# Side-chain substitutions in a nanobody against CbiX

A single helical glutamate on the target meets the side chains or backbone of much of one nanobody loop. It belongs to CbiX, a cobalamin (vitamin B12) biosynthesis protein from Bacillota. Every structure and binding effect described here is a computational prediction, not a measurement.

Target sequence: MKKAVLLVGHGSRRAEANEALVYLADLLKKKRPETEMSYGYLQFAQPDLPAALEALDKKGIEEVAVVPVFLYEGIHIREDIPEVLAEEQKKRPHMRLVQAPVLGIDERMADIVLDRVDQGLRG

Starting nanobody (VHH) sequence: QVQLVESGGGLVQPGGSLRLSCAASGFTFSSLIMTWVRQAPGKGPEWIADIYRFGYILRDDSTKGRFTISRDNAKNTLYLQMTSLKPEDTALYYCTAEKNDPKEGERVLEYRGPGTQVTVSS

In silico complex, binder last:
Amino acid sequence: MKKAVLLVGHGSRRAEANEALVYLADLLKKKRPETEMSYGYLQFAQPDLPAALEALDKKGIEEVAVVPVFLYEGIHIREDIPEVLAEEQKKRPHMRLVQAPVLGIDERMADIVLDRVDQGLRG
Amino acid sequence: QVQLVESGGGLVQPGGSLRLSCAASGFTFSSLIMTWVRQAPGKGPEWIADIYRFGYILRDDSTKGRFTISRDNAKNTLYLQMTSLKPEDTALYYCTAEKNDPKEGERVLEYRGPGTQVTVSS
Repeated sequence: MKKAVLLVGHGSRRAEANEALVYLADLLKKKRPETEMSYGYLQFAQPDLPAALEALDKKGIEEVAVVPVFLYEGIHIREDIPEVLAEEQKKRPHMRLVQAPVLGIDERMADIVLDRVDQGLRG
Repeated sequence: QVQLVESGGGLVQPGGSLRLSCAASGFTFSSLIMTWVRQAPGKGPEWIADIYRFGYILRDDSTKGRFTISRDNAKNTLYLQMTSLKPEDTALYYCTAEKNDPKEGERVLEYRGPGTQVTVSS
């Protein structure tokens, strides 16, 4: 079964904000080179979710884990992503779309925060 | 006219250091992901590191502690600082410039330099 991960970000008109998601996808590809790692945005940037899913469909991907890269769920994320995925699922009956929980907060993130504290206090 | 031109290669003894440069002209250097790649005779290309437009760095683990990628957007120049060189580092080192395809979200090679030879004699 050909599987992929689709990272979902909010999107921004500012390229710097959008590059973070691209970088994260590339980090994941390094960790799991056998898995297709992709990204898409809800607004303001390309690809959007339909375009990202179309690209995966053309590669013969059969299952997509859709991972919202957010610290918490807002009302648009709880409604907008599921709605887009339901519409795309109708178009792609041979591709299974599974929405994963938002990235959220994980205990590993405490170490990241402490690293940022150290970096800031050295400045 | 678009150009990427590497320099700084040469013959060096094991344990030595080199700093490679890749000078860019004819395009907007600061808008692209810059990459170092090496290729030894009879082997396929070996990716070393990427440096992204805003400073993210993705590196191959095998050279991570010895090679450092950096960029100077004001000078349109990419660098590779190499230390603790070994005979197995002997290769042609070249830079590439890439962007993400905004429609498909995939990397697209825009430009590649001809490379600079690094030879580490044992």

Numbering runs sequentially along each chain and follows no antibody scheme. The glutamate is target Glu19, and the binder's CDR2 lies along its helix, while CDR3 reaches toward target Tyr39 and Lys59. Each round mutates the incumbent, the best binder design so far.

## Round 1: Glu106→Asp

Binder Glu106, in CDR3, forms a salt bridge with target Lys59 and lies near the like charge of target Glu36. Predicted affinity for the Glu106→Asp variant falls sharply. No reliable binding pose emerges. Since the charge is unchanged, the shorter side chain may simply struggle to reach the lysine.

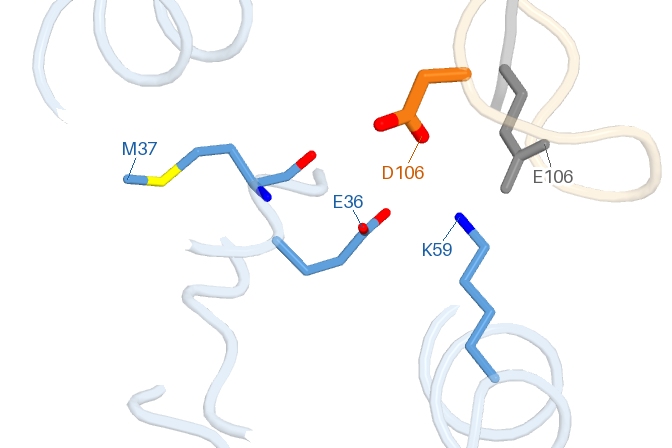
Glu106→Asp, with the old side chain in gray, the new one in orange, and target Glu36, Met37 and Lys59 in blue. Each close-up shows one of several predicted models, with close polar atoms joined by dashes; the text counts only contacts that most of the models share.

## Round 2: Tyr52→Leu and Arg53→Leu

In CDR2, Tyr52 rests against target Glu19, Tyr23 and Asp26 and hydrogen-bonds to the last, while Arg53 makes a backbone hydrogen bond to Glu19. Checked in silico, the leucine pair looks like a major downgrade. The variant cannot be placed with confidence. A ring, a hydroxyl and a charge disappear together, so their contributions cannot be separated.

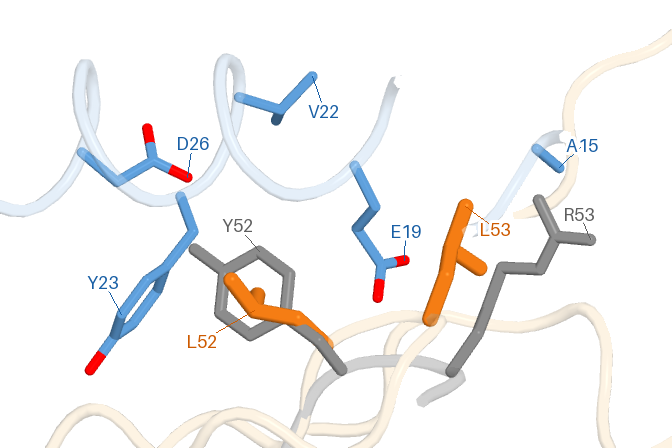
Tyr52→Leu and Arg53→Leu, laid onto the incumbent's pose near target Glu19, Tyr23 and Asp26.

## Round 3: Arg53→Tyr

Here Arg53, with its backbone bond to target Glu19, changes alone. Tyr53 likely makes a far poorer binder than the incumbent. Its pose is uncertain. A backbone bond does not explain a need for arginine, but positive charge may suit the acidic patch around target Glu16 and Glu19.

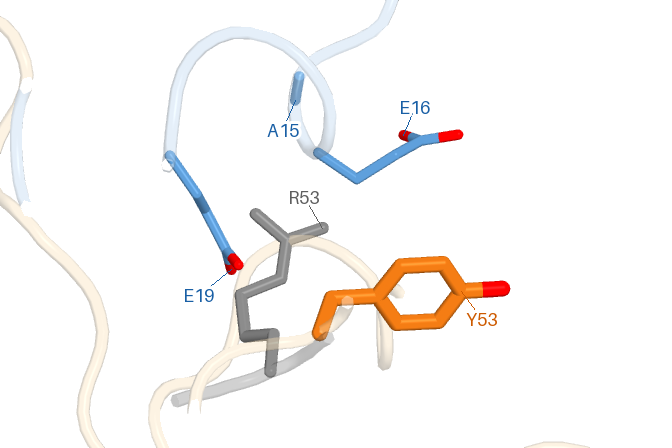
Arg53→Tyr beside target Ala15, Glu16 and Glu19.

## Round 4: Tyr52→Asn and Tyr56→Val

Both CDR2 tyrosines touch target Glu19 and Tyr23, with Tyr52 also reaching Asp26 and Tyr56 covering Ala20. Under these mutations, predicted binding is much worse. No dependable complex results, perhaps because the smaller side chains cover too little of the helix.

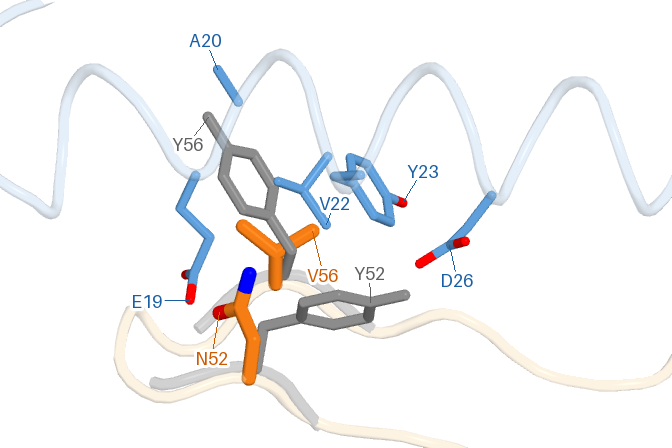
Tyr52→Asn and Tyr56→Val, laid onto the incumbent's pose near target Glu19, Ala20, Tyr23 and Asp26.

## Round 5: Phe54→Gly

Phe54 of CDR2 lies over target Ala15, Glu16 and Glu19, with a backbone hydrogen bond to Glu19. Modelled binding after Phe54→Gly deteriorates severely. The binder's placement is unresolved. Glycine removes the ring and loosens the backbone, either of which could unsettle the loop.

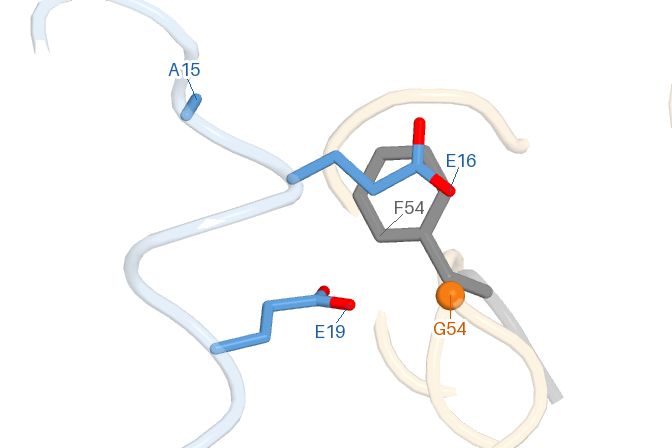
Phe54→Gly beside target Ala15, Glu16 and Glu19.

## Round 6: Arg53→Phe

Phenylalanine now replaces Arg53, the backbone partner of target Glu19. This variant is predicted to bind far more loosely. As with tyrosine, no clear pose is found, consistent with a preference for arginine's charge or flexibility over a neutral ring.

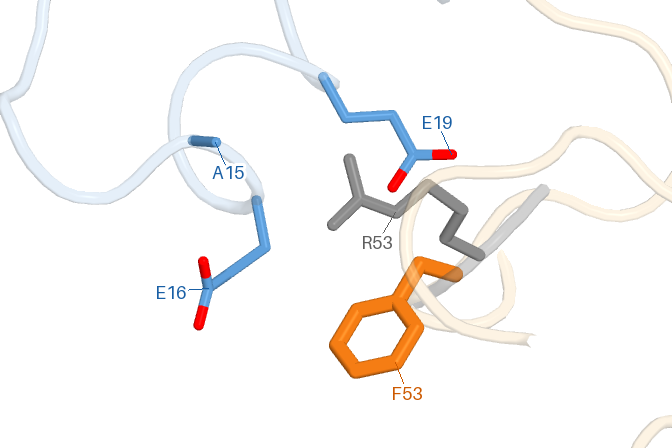
Arg53→Phe beside target Ala15, Glu16 and Glu19.

## Round 7: Pro102→Leu

Pro102 in CDR3 only grazes Gln46 and Pro47 in a target loop. Predicted affinity for the leucine variant goes down. Its bound arrangement is uncertain. Such light contacts hardly explain the loss, though proline's rigidity may help shape CDR3.

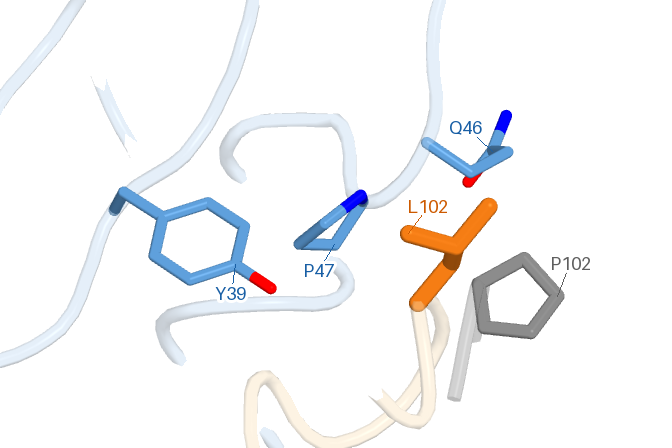
Pro102→Leu near target Tyr39, Gln46 and Pro47.

## Round 8: Glu104→Thr

Glu104, also in CDR3, makes glancing contact with Ala55 on a target helix. Assessed computationally, Glu104→Thr looks like a major upgrade, and the variant becomes the incumbent. Thr104 settles against Ala55. Elsewhere, binder Leu58 gains contact with target Lys30, and binder Asn100 loses its hydrogen bond to target Tyr39. A compact, neutral side chain bearing a methyl group probably suits alanine's small nonpolar surface better than a long, charged one.

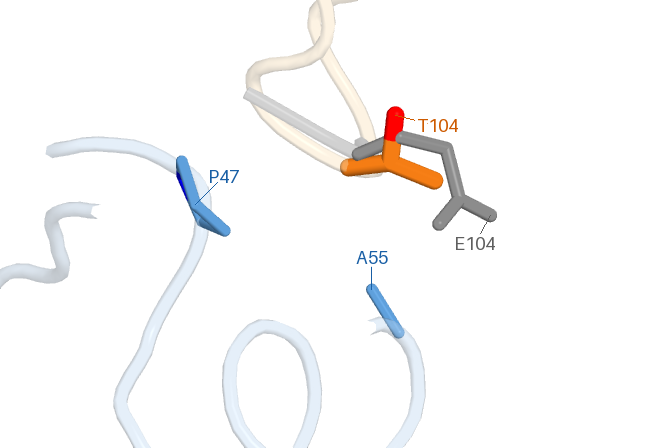
Glu104→Thr near target Pro47 and Ala55.

## Round 9: Phe54→Tyr and Leu58→Phe

Phe54 covers target Ala15, Glu16 and Glu19, while Leu58, further along CDR2, meets Asp26, Leu27 and Lys30. The two mutations likely give a much poorer binder than the incumbent. No trustworthy pose is obtained. Both add bulk, so either might crowd the helix.

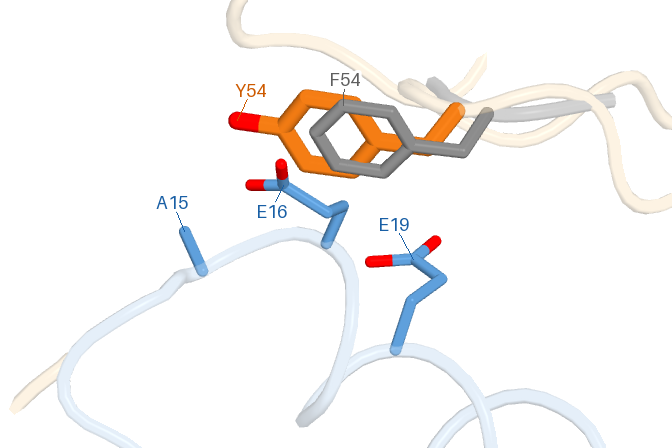
Phe54→Tyr beside target Ala15, Glu16 and Glu19.

## Round 10: Phe54→Asn and Arg59→Trp

The ring over target Ala15, Glu16 and Glu19 changes along with Arg59, a CDR2 residue with a backbone hydrogen bond to target Lys30. Under this pair, computed binding is far worse. The complex is poorly defined. Lost aromatic surface, lost charge or tryptophan's bulk could each be responsible.

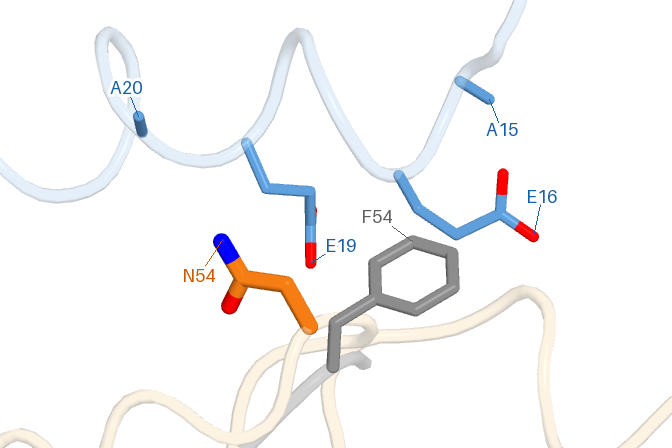
Phe54→Asn beside target Ala15, Glu16, Glu19 and Ala20.

## Round 11: Ser31→Asp and Leu32→Phe

Ser31 and Leu32 lie in CDR1 and have no persistent contact with the target. Predicted binding after both mutations improves, and they join Thr104 in the incumbent. Neither new residue engages the target consistently, so direct contacts do not explain the gain. Support for neighboring loops is possible, but neither mutation can be credited alone.

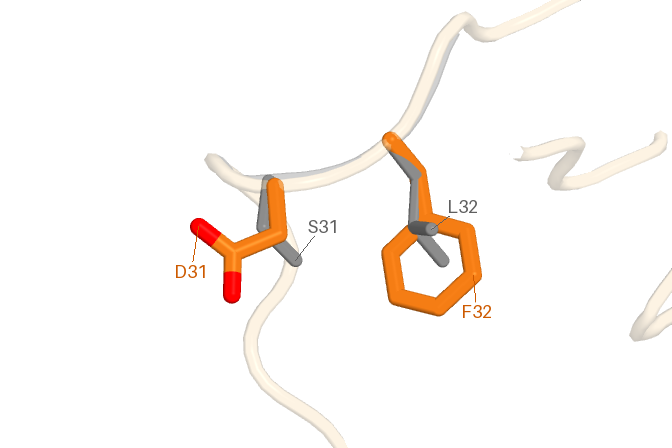
Ser31→Asp and Leu32→Phe, with no target residue close enough to be drawn.

## Round 12: Arg53→Ser and Tyr56→Phe

Arg53 has its backbone bond to target Glu19, and Tyr56 leans on Glu19, Ala20 and Tyr23. The double mutant is expected to bind much more loosely. Yet Phe56 keeps the same partners, and Ser53 retains the backbone bond while adding a hydrogen bond to Glu19. The contacts leave the loss unexplained, although the missing charge or tyrosine hydroxyl may matter.

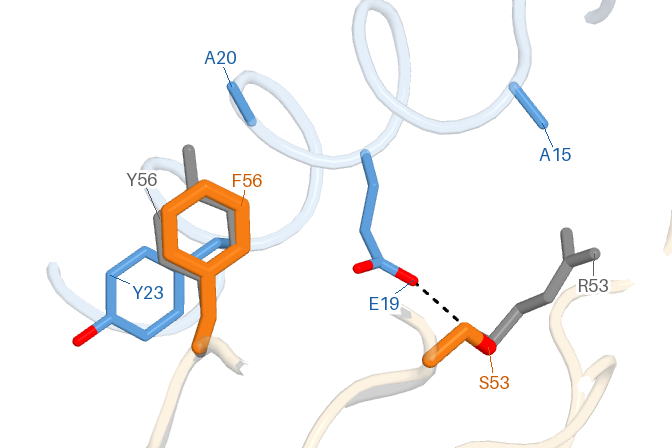
Arg53→Ser and Tyr56→Phe beside target Ala15, Glu19, Ala20 and Tyr23.

## Round 13: Tyr52→Trp and Arg53→Leu

Tyr52 spans target Glu19 and Tyr23 and hydrogen-bonds to Asp26, next to Arg53's backbone link to Glu19. Predicted affinity for this variant drops steeply. No convincing pose remains. Tryptophan may fit the tyrosine's site poorly, but earlier rounds suggest that losing arginine could suffice.

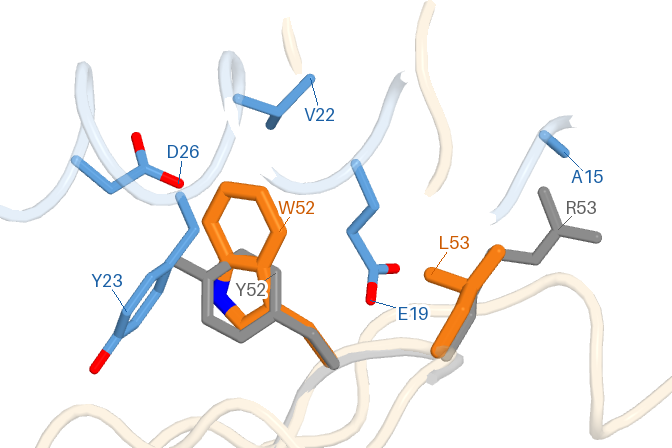
Tyr52→Trp and Arg53→Leu, laid onto the incumbent's pose near target Glu19, Tyr23 and Asp26.

## Round 14: Phe54→Leu and Pro102→Val

Phe54 contacts target Ala15, Glu16 and Glu19, whereas Pro102 brushes Gln46 and Pro47. In silico, the pair looks like a substantial downgrade. Leu54 keeps the backbone bond to Glu19 but rests only against Glu16, and Val102 remains peripheral. Binder Arg53 now lies against both glutamates, while Thr104 loses contact with target Ala55. Reduced coverage by either loop may underlie the decline.

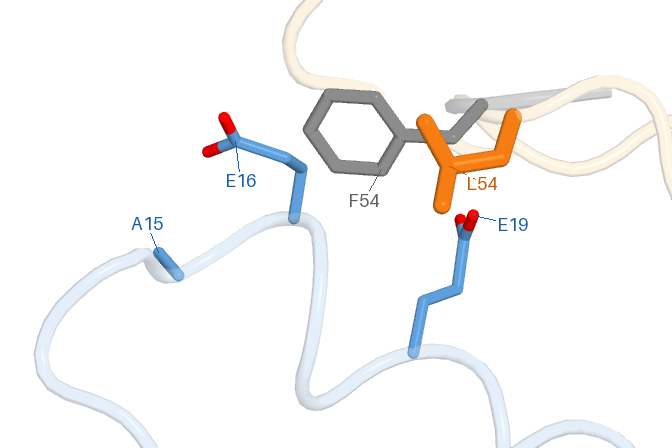
Phe54→Leu beside target Ala15, Glu16 and Glu19.

## Round 15: Tyr56→Thr and Gly105→Asn

Tyr56 covers target Glu19, Ala20 and Tyr23, and Gly105 in CDR3 makes a backbone hydrogen bond to Tyr39 on a target strand. Under these mutations, modelled binding is much worse. The binder has no well-defined position. Threonine may be too small, or the close approach to the strand may require glycine.

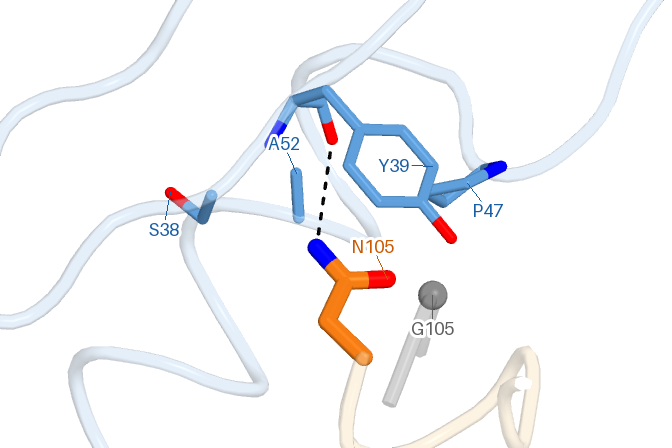
Gly105→Asn near target Ser38, Tyr39, Pro47 and Ala52.

## Round 16: Phe54→Lys and Gly105→Leu

These mutations replace the ring over target Ala15, Glu16 and Glu19 and the glycine bonded to target Tyr39. Predicted binding deteriorates greatly. The pose is again unreliable. Any attraction between lysine and the glutamates seems insufficient to offset the lost ring, the added bulk at position 105, or both.

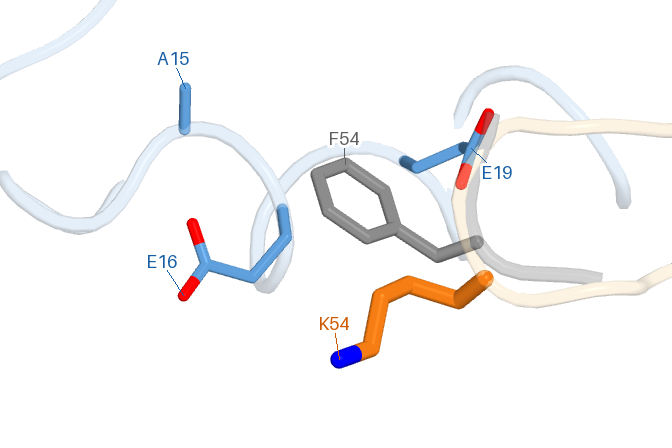
Phe54→Lys beside target Ala15, Glu16 and Glu19.

## The design with Ser31→Asp, Leu32→Phe and Glu104→Thr

The best design of the series carries these three mutations. Its interface is modelled with confidence, and its predicted binding is far better than that of the start.

Final sequence: QVQLVESGGGLVQPGGSLRLSCAASGFTFSDFIMTWVRQAPGKGPEWIADIYRFGYILRDDSTKGRFTISRDNAKNTLYLQMTSLKPEDTALYYCTAEKNDPKTGERVLEYRGPGTQVTVSS

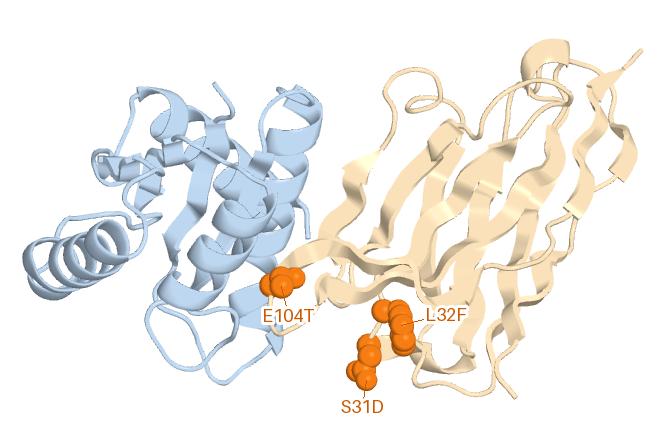
The whole final complex, with the target in pale blue, the binder in pale orange and the side chains that differ from the start as orange spheres.

In this model, binder Asn100 again hydrogen-bonds to target Tyr39, and Leu58 lies against target Tyr23, Asp26 and Leu27. Salt bridges join binder Asp61, Glu106 and Arg107 to target Lys30, Lys59 and Asp26, respectively.

The predictions favor a binder that covers the target's Glu19 helix with the aromatic rings of Tyr52, Phe54 and Tyr56 and keeps arginine at position 53. The evidence is most direct for positions 53 and 54, since 52 and 56 change only alongside other residues. In CDR3, they favor a compact threonine at 104, the full reach of glutamate at 106, proline at 102 and, less certainly, glycine at 105. Asp31 and Phe32 are favored as a pair, apparently through an indirect effect. The changes to avoid, on these predictions, are shrinking or enlarging the CDR2 rings, removing the charge at 53 and shortening the acid at 106.